# Nanobody substitutions against a bacterial DUF4258 domain-containing protein

This site on a bacterial DUF4258 domain-containing protein posed a mixed chemical problem. Glutamates, arginines, hydrophobic side chains and exposed backbone shared one surface, so a binder had to cover the nonpolar parts without leaving buried polar groups unpaired.

Target sequence: MFDINKLNSDLWLALDNNKDFFKQELYRELCEEHILYGIQVKELARREDRDDVLFLLLDSSNRYAVVHLTWTGKEEKNSYFPATRLYSNFTDVINANNY

Starting nanobody: QVQLQESGGGLVQAGGSLRLSCAASGNISRIYRMGWYRQAPGKERELVASILSSGYTNYADSVKGRFTISRDNAKNTVYLQMNSLKPEDTAVYYCAANKEIFLGSGGPIAMSKRYWGQGTQVTVSS

Predicted complex (target, then binder):
């Protein structure tokens, strides 16, 4: 379960999950072939050193995505972008992303 | 390695209904989305409706209120109920399934691989 206190505070900042700023950029970038296309998300935290944002997937899977946003403000032509890492639980997010 | 078998297409008068079916077989693990696309002559293929394994649905604006996507998990089959059909709905309808795949050996980038059916013709006469 998401807990900002378990993320490295030198790297990660909690986001106001009542806001849509990073989520809306994600949706602008997604092409129809992308792994996240059509999946609702909730933004949780961001990391400035890599333009990474942590999202919760709202598809009943209880999975997390760390997404490297491109900040182009428009649909990506290659479904690799924005590069997306999926994690089955929050512990796996911590283990891979606290460096 | 995923096969998609469509059925239910045909000729129907405007205002009528059809129900499309798509059964998935083969290596169907990690399929997370199934859906229907259509392509009219001279046009690009477009999404009509999709359904996630969770049951969440998405529809093109042009079909909302008229078409309903549903699934039978036991049969690995999705359905498209098409009501109030219009001549503009005339197209080849393709079933698609999206499967999660992972790239890289130690920090997996997640991608989608899409599989297509052969298509079924829907023709709506005025």
């Amino acid at each position: 379960m998401f807990d900002i206190n378990k993320l490295n505070s030198d790297l990660w900042l909690a986001l106001d999950n009542n806001k849509d700023f990073f989520k809306q950029e994600l949706y602008r970038e997604l092409c129809e072939e992308h792994i996240l296309y059509g999946i609702q998300v909730k933004e949780l935290a961001r990391r400035e050193d890599r333009d990474d944002v942590l999202f919760l997937l709202l598809d009943s899977s209880n999975r997390y995505a760390v997404v490297h946003l491109t900040w182009t403000g428009k649909e990506e032509k290659n479904s690799y972008f924005p590069a997306t890492r999926l994690y089955s639980n929050f512990t796996d997010v911590i283990n891979a992303n606290n460096y | 390695q995923v096969q998609l078998q469509e059925s239910g297409g045909g000729l129907v008068q405007a205002g009528g209904s059809l129900r499309l079916s798509c059964a998935a077989s083969g290596n169907i693990s990690r399929i997370y989305r199934m859906g229907w696309y259509r392509q009219a002559p001279g046009k690009e293929r477009e999404l009509v409706a999709s359904i996630l394994s969770s049951g969440y649905t998405n529809y093109a604006d042009s079909v909302k209120g008229r078409f309903t996507i549903s699934r039978d998990n036991a049969k690995n089959t999705v359905y498209l109920q098409m009501n109030s059909l219009k001549p503009e709905d005339t197209a080849v309808y393709y079933c698609a399934a999206n499967k999660e795949i992972f790239l890289g050996s130690g920090g997996p980038i997640a991608m989608s691989k899409r599989y297509w059916g052969q298509g079924t013709q829907v023709t709506v006469s005025s």

Residues are numbered sequentially along each chain, not by an antibody scheme. All structures and changes in binding were computed, and none was checked by measurement. Each step was made on the best design so far, called the reference, and compared with it. The starting nanobody was the first reference.

Step 1. E100->Y/S112->L was a large predicted loss for binding. In the reference, both CDR3 residues lay against target I35, and binder E100 formed a salt bridge with target R63. The variant could not be placed confidently on the target. Losing the negative charge or crowding that isoleucine could have been responsible, and neither substitution was kept.

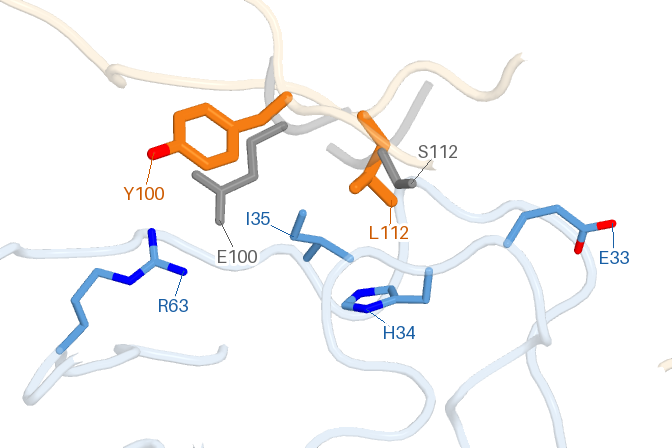
E100->Y/S112->L laid onto the reference pose, with old side chains in gray, new ones in orange and target E33, H34, I35 and R63 in blue. Only one of the repeated predictions is pictured each time, with dashes for its possible hydrogen bonds; the discussion ignores those that don't recur across predictions.

Step 2. Versus the reference, E100->Q/S112->L was predicted to bind far worse, and it was dropped. Again no reliable pose emerged. Glutamine has nearly the shape of glutamate but cannot form a salt bridge with target R63. Because both steps also introduced leucine at binder position 112, the effects of charge and bulk remained entangled.

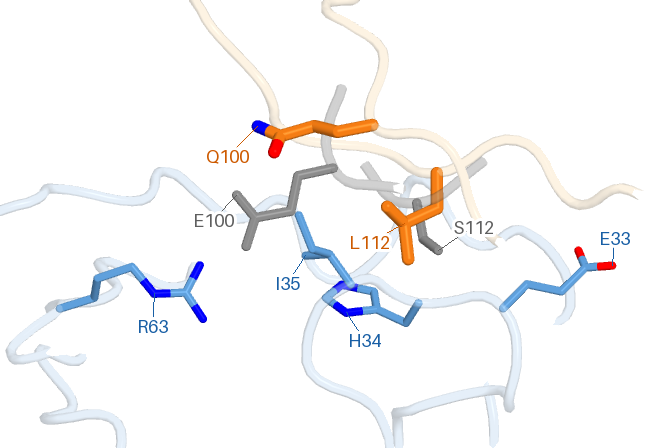
E100->Q/S112->L beside target E33, H34, I35 and R63.

Step 3. With Y32->K/R114->H, the nanobody was expected to bind much less strongly, so the reference stood. Binder Y32 in CDR1 had rested on target I35, while R114 in CDR3 had held target E32 through a salt bridge and a hydrogen bond to its backbone. The new pose was uncertain, but histidine, shorter and mostly neutral, would probably struggle to replace that arginine.

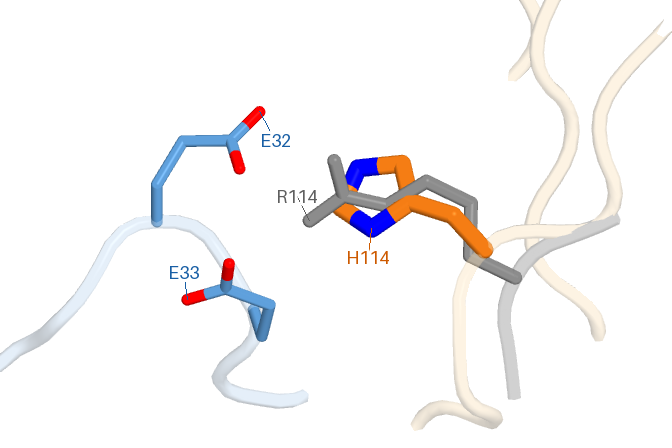
R114->H laid onto the reference pose near target E32 and E33.

Step 4. Y56->R/N58->I/M111->F was a large computed loss for binding and was discarded. In CDR2, Y56 had only grazed target G38 and Q40, and N58 had lacked a steady partner. M111 in CDR3 had leaned on target Y80. With no dependable pose for the variant, these contacts did not explain the size of the loss.

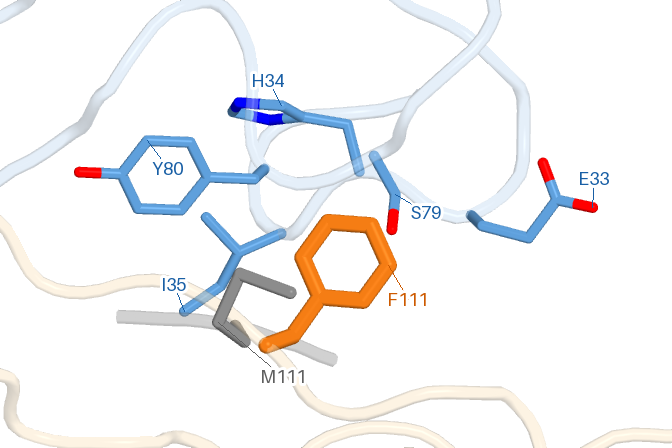
M111->F with target E33, H34, I35, S79 and Y80.

Step 5. Compared with the reference, I109->V/A110->G/S112->A bound far worse in the prediction and was not kept. The original CDR3 residues had packed against target R85, L86 and I35 respectively, and binder A110 had shared a backbone-to-backbone hydrogen bond with target T84. The variant had no well-defined placement. Trimming three side chains may have removed packing surface, and glycine may have loosened the loop.

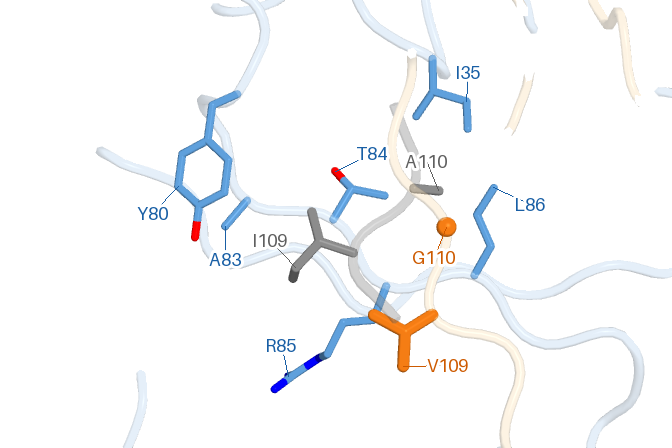
I109->V/A110->G with target I35, Y80 and A83 through L86.

Step 6. Given F102->I/S112->V, the binder was predicted to hold the target much less strongly, and the reference stayed. In CDR3, F102 had just brushed target L86, and S112 had sat against target I35. The new contacts could not be assigned reliably. Every variant lacking the hydroxyl at binder position 112 had fared badly, suggesting a need for polarity there, although each carried other substitutions too.

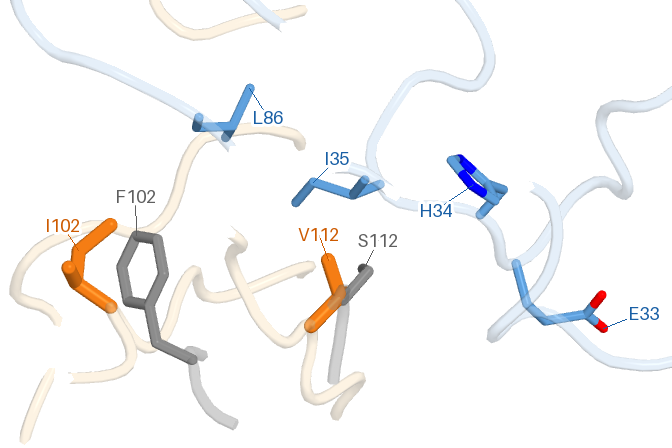
F102->I/S112->V laid onto the reference pose near target E33, H34, I35 and L86.

Step 7. Y32->T/A110->L was a large loss for modelled binding and was set aside. No trustworthy pose remained. Threonine offered less surface than the CDR1 tyrosine that had touched target I35. Binder A110 had fitted against target L86 with its backbone bonded to target T84, an approach perhaps too close to admit leucine.

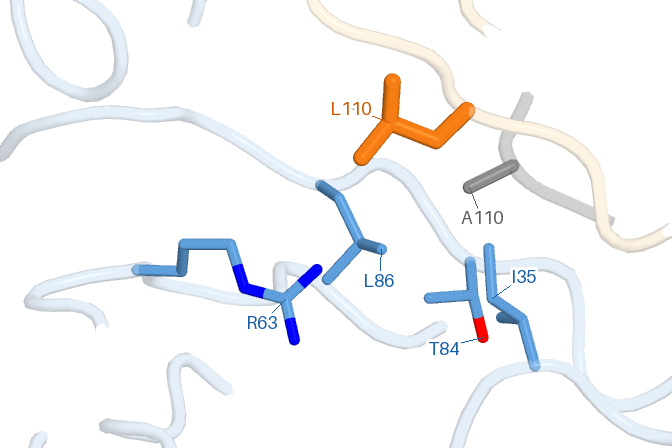
A110->L among target I35, R63, T84 and L86.

Step 8. Versus the reference, L103->I/G107->R was predicted to bind better, and it became the new reference. In CDR3, position 103 gave up its contact with target Y80. Where glycine had made no steady contact, binder R107 lay along target R85, formed a backbone hydrogen bond with it and hydrogen-bonded to target N97. These additions may have outweighed repulsion from nearby target R50 and R85, since arginines can stack despite their like charges. Neither substitution was tested alone.

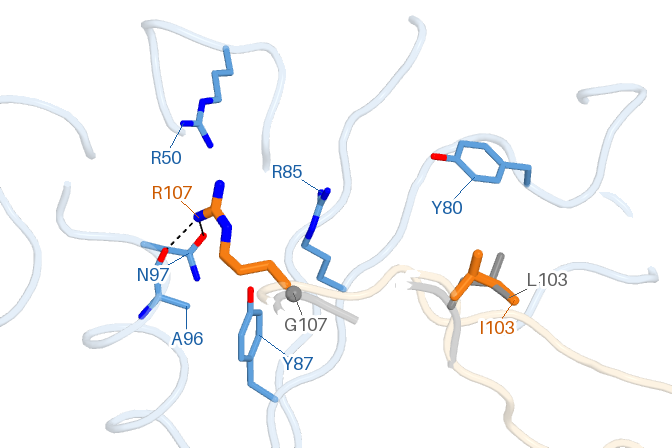
L103->I/G107->R with target R50, Y80, R85, Y87, A96 and N97.

Step 9. With Y32->I/L52->N/Y56->W, the nanobody was expected to bind more strongly, and all three were carried forward. Binder I32 still touched target I35. In CDR2, N52 traded packing on target I39 for a hydrogen bond to the backbone of target G38. Binder Y56 had by then been packing and hydrogen-bonding with target L58, whereas W56 covered target Y37 and G38. An amide beside a broad ring plausibly suited this exposed loop. Elsewhere, binder S112 and R114 gained a hydrogen bond and a salt bridge, respectively, with target E33, while binder S54 left target D59 and S112 left target I35.

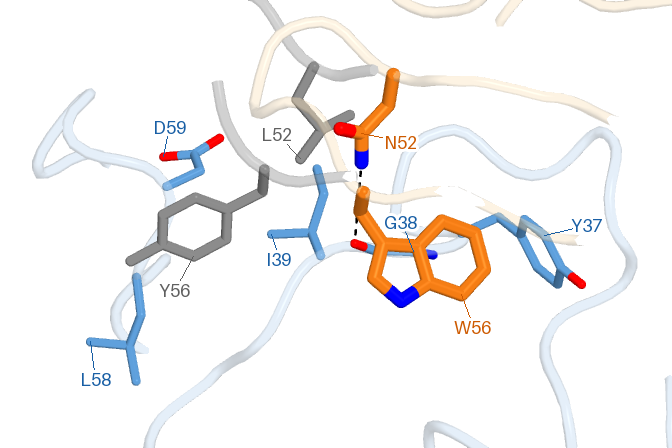
L52->N/Y56->W with target Y37, G38, I39, L58 and D59.

Step 10. W56->R/M111->G was a large predicted loss for binding and was dropped. Binder W56 had covered target Y37 and G38, and binder M111 had met target Y80. The variant settled into no convincing pose, possibly because CDR2 and CDR3 lost hydrophobic packing at the same time.

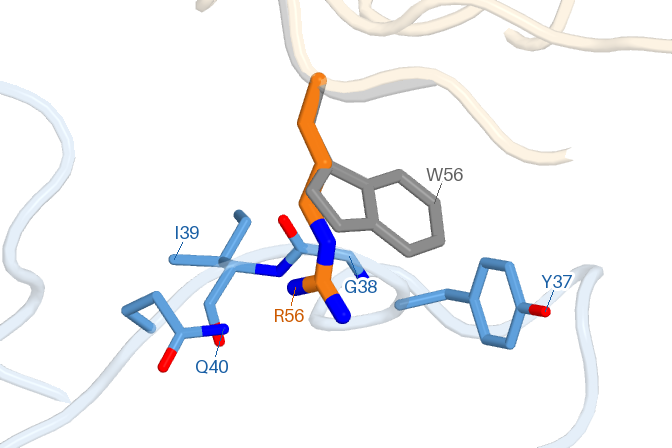
W56->R laid onto the reference pose near target Y37, G38, I39 and Q40.

Step 11. Against the reference, N52->K/R107->G was computed to bind far worse and was not retained. Binder K52 lay against target G38, its hydrogen bond now going to the backbone of target Y37. Binder G107 lost the contacts with target R85 and N97, and binder R33 and W56 lost contacts with target Y37. Gains elsewhere, including a salt bridge from binder R33 to target E32, apparently did not compensate.

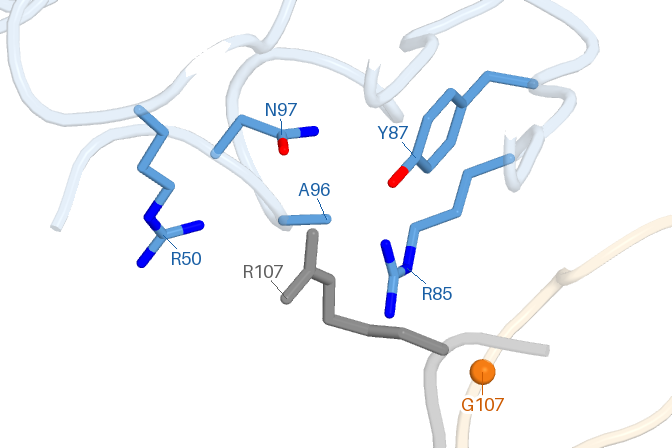
R107->G with target R50, R85, Y87, A96 and N97.

Step 12. After M111->V/S112->T, the binder was predicted to hold the target more strongly, and this variant became the reference. Binder V111 preserved the packing against target Y80. Binder T112 kept serine's hydrogen bond to the backbone of target E33 and added contact with target I35, although binder A110 left that isoleucine and R114 lost its salt bridge with target E33. Threonine's hydroxyl and methyl may have suited this mixed surface, and two beta-branched residues may have stiffened CDR3.

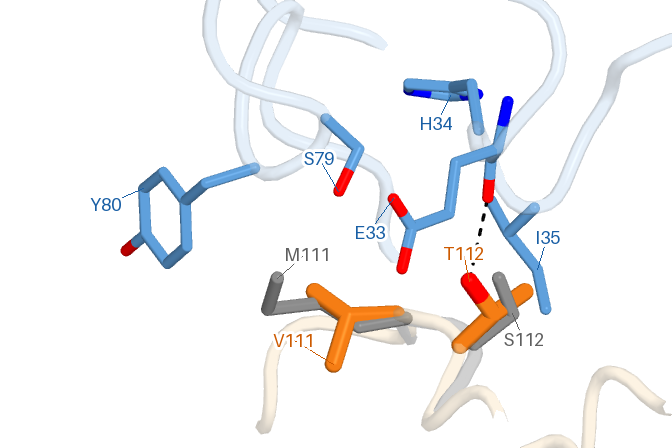
M111->V/S112->T beside target E33, H34, I35, S79 and Y80.

Step 13. R33->H/R107->V was a large loss for computed binding, leaving the reference unchanged. R33 in CDR1 had hydrogen-bonded to the backbone of target E32, E33, H34 and Y37, whereas histidine scarcely reached that tyrosine. Binder V107 kept the backbone bond and packing with target R85 and added target Y87, but lost the bond to target N97. At both positions, arginine's reach and hydrogen-bond donors were probably hard to replace.

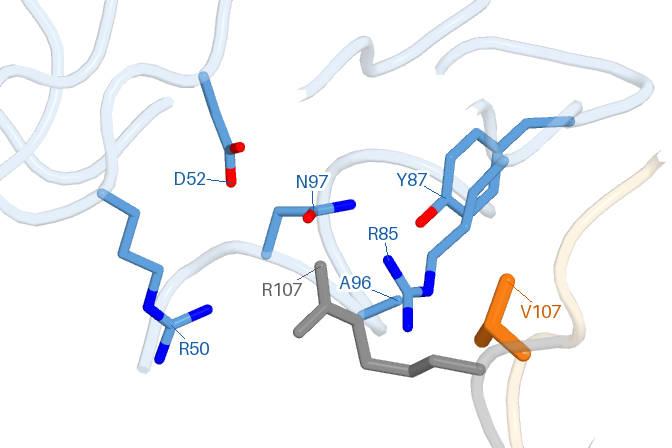
R107->V with target R50, D52, R85, Y87, A96 and N97.

Step 14. Versus the reference, R107->W/I109->H was predicted to bind far worse and was discarded. Binder W107 kept the backbone bond to target R85, but shifted its packing to target Y87 and A96 and no longer bonded to target N97. Binder H109 retained isoleucine's contacts with target Y80, A83 and R85 and added hydrogen bonds to Y80 and R85. Those bonds may not have repaid the lost arginine contacts or the cost of burying a polar ring.

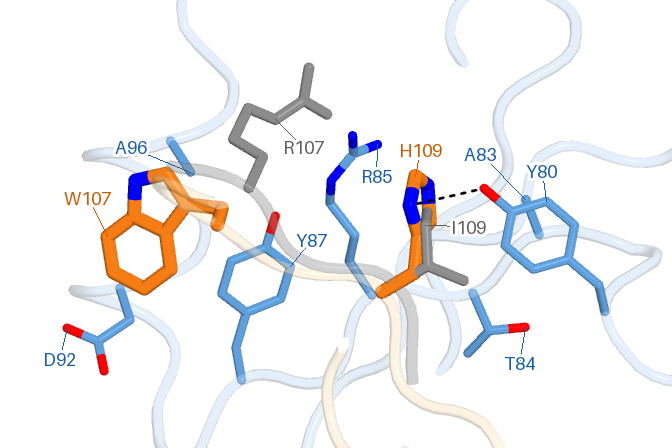
R107->W/I109->H with target Y80, A83, R85, Y87 and A96.

Step 15. With N98->K/I109->A, the nanobody was expected to bind much less strongly, and the pair was dropped. In CDR3, N98 had only skimmed target E33, while I109 had spanned target Y80, A83 and R85. The variant's placement was unresolved. Alanine was probably too small to fill that space, though the lysine could also have contributed.

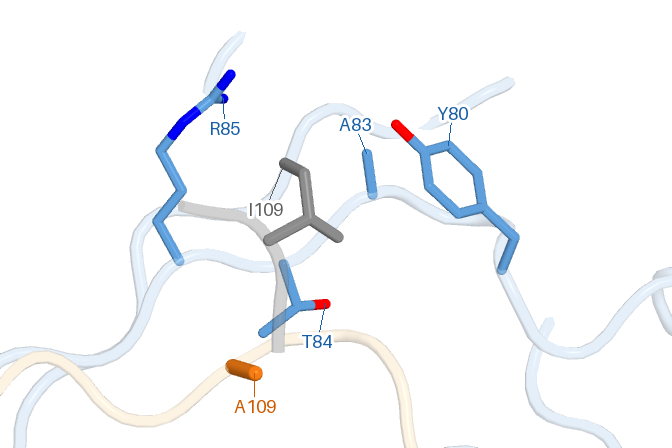
I109->A laid onto the reference pose near target Y80, A83, T84 and R85.

Step 16. N52->F/T112->S was a predicted loss for binding and was not kept. Binder F52 rested on target Y37 and G38 but gave up asparagine's hydrogen bond. Binder S112 still touched target I35 without bonding to target E33. Binder R33 gained a salt bridge with target E32 but lost its bonds to the backbone of target H34 and Y37, and binder W56 left that tyrosine. As in step 11, a larger residue at binder position 52 may have disturbed its neighbours.

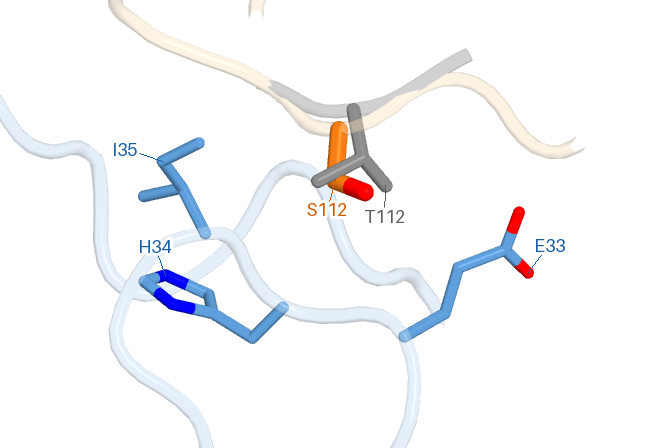
T112->S beside target E33, H34 and I35.

Step 17. Relative to the reference, I109->L/A110->V bound far worse in the model and was set aside. Local contacts hardly explained this: binder L109 kept the same partners, and binder V110 kept its contacts while adding packing against target I35 and T84. However, binder R107 lost its hydrogen bonds to target R85 and N97, suggesting that small changes in shape had displaced the adjoining part of CDR3.

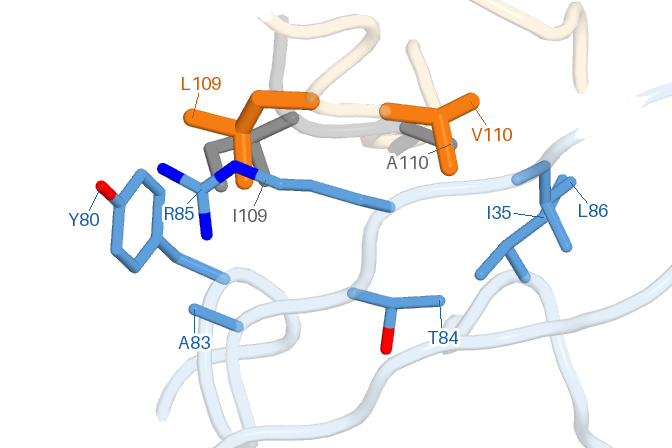
I109->L/A110->V with target I35, Y80 and A83 through L86.

Step 18. Given R33->V/I109->L/V111->Q, the binder was predicted to hold the target much less strongly, and the reference stood. No pose could be assigned with confidence. Valine could not supply the side-chain hydrogen bonds of binder R33, glutamine put a polar group where binder V111 had met target Y80, and leucine again changed the branching at binder position 109. Any of these could have contributed.

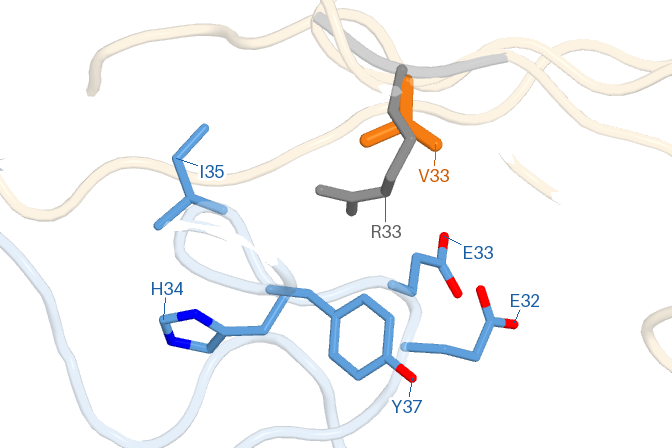
R33->V laid onto the reference pose near target E32 through I35 and Y37.

The best design overall came from step 12 and carried Y32->I/L52->N/Y56->W/L103->I/G107->R/M111->V/S112->T. It was predicted to bind far better than the starting nanobody, with a confidently modelled interface.

Final nanobody: QVQLQESGGGLVQAGGSLRLSCAASGNISRIIRMGWYRQAPGKERELVASINSSGWTNYADSVKGRFTISRDNAKNTVYLQMNSLKPEDTAVYYCAANKEIFIGSGRPIAVTKRYWGQGTQVTVSS

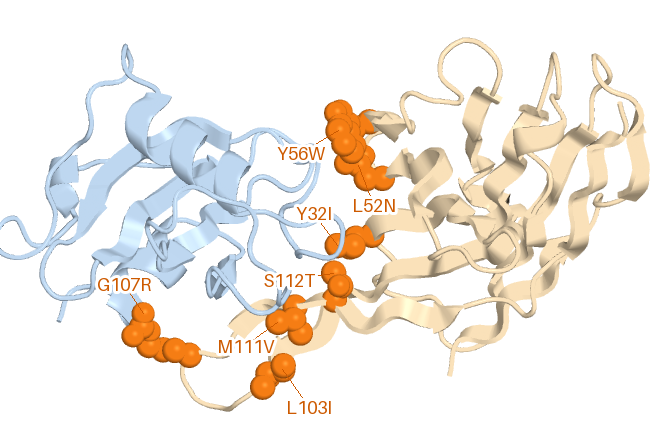
The whole final complex, with the target in pale blue, the binder in pale orange and side chains that differ from the start as orange spheres.

Because substitutions always came in groups, the preferences of single positions were inferred. Along the target loop from E32 to G38, the predictions favored hydrogen-bond donors: binder R33 and N52 for the exposed backbone, and binder R114 and framework Y37 for target E32. They also favored a broad aromatic ring at binder position 56 over target Y37, threonine at 112 between target E33 and I35, and an acid at 100 opposite target R63.

Around the target strand from T84 to Y87, they favored a closely fitted CDR3, with arginine at 107 reaching target R85 and N97, isoleucine at 109, alanine at 110 pairing with the target backbone, and a compact hydrophobic residue at 111 against target Y80. They disfavored designs that replaced binder arginines 33, 107 or 114, neutralized position 100, enlarged 52, reshaped 109 or 110, or removed the hydroxyl at 112.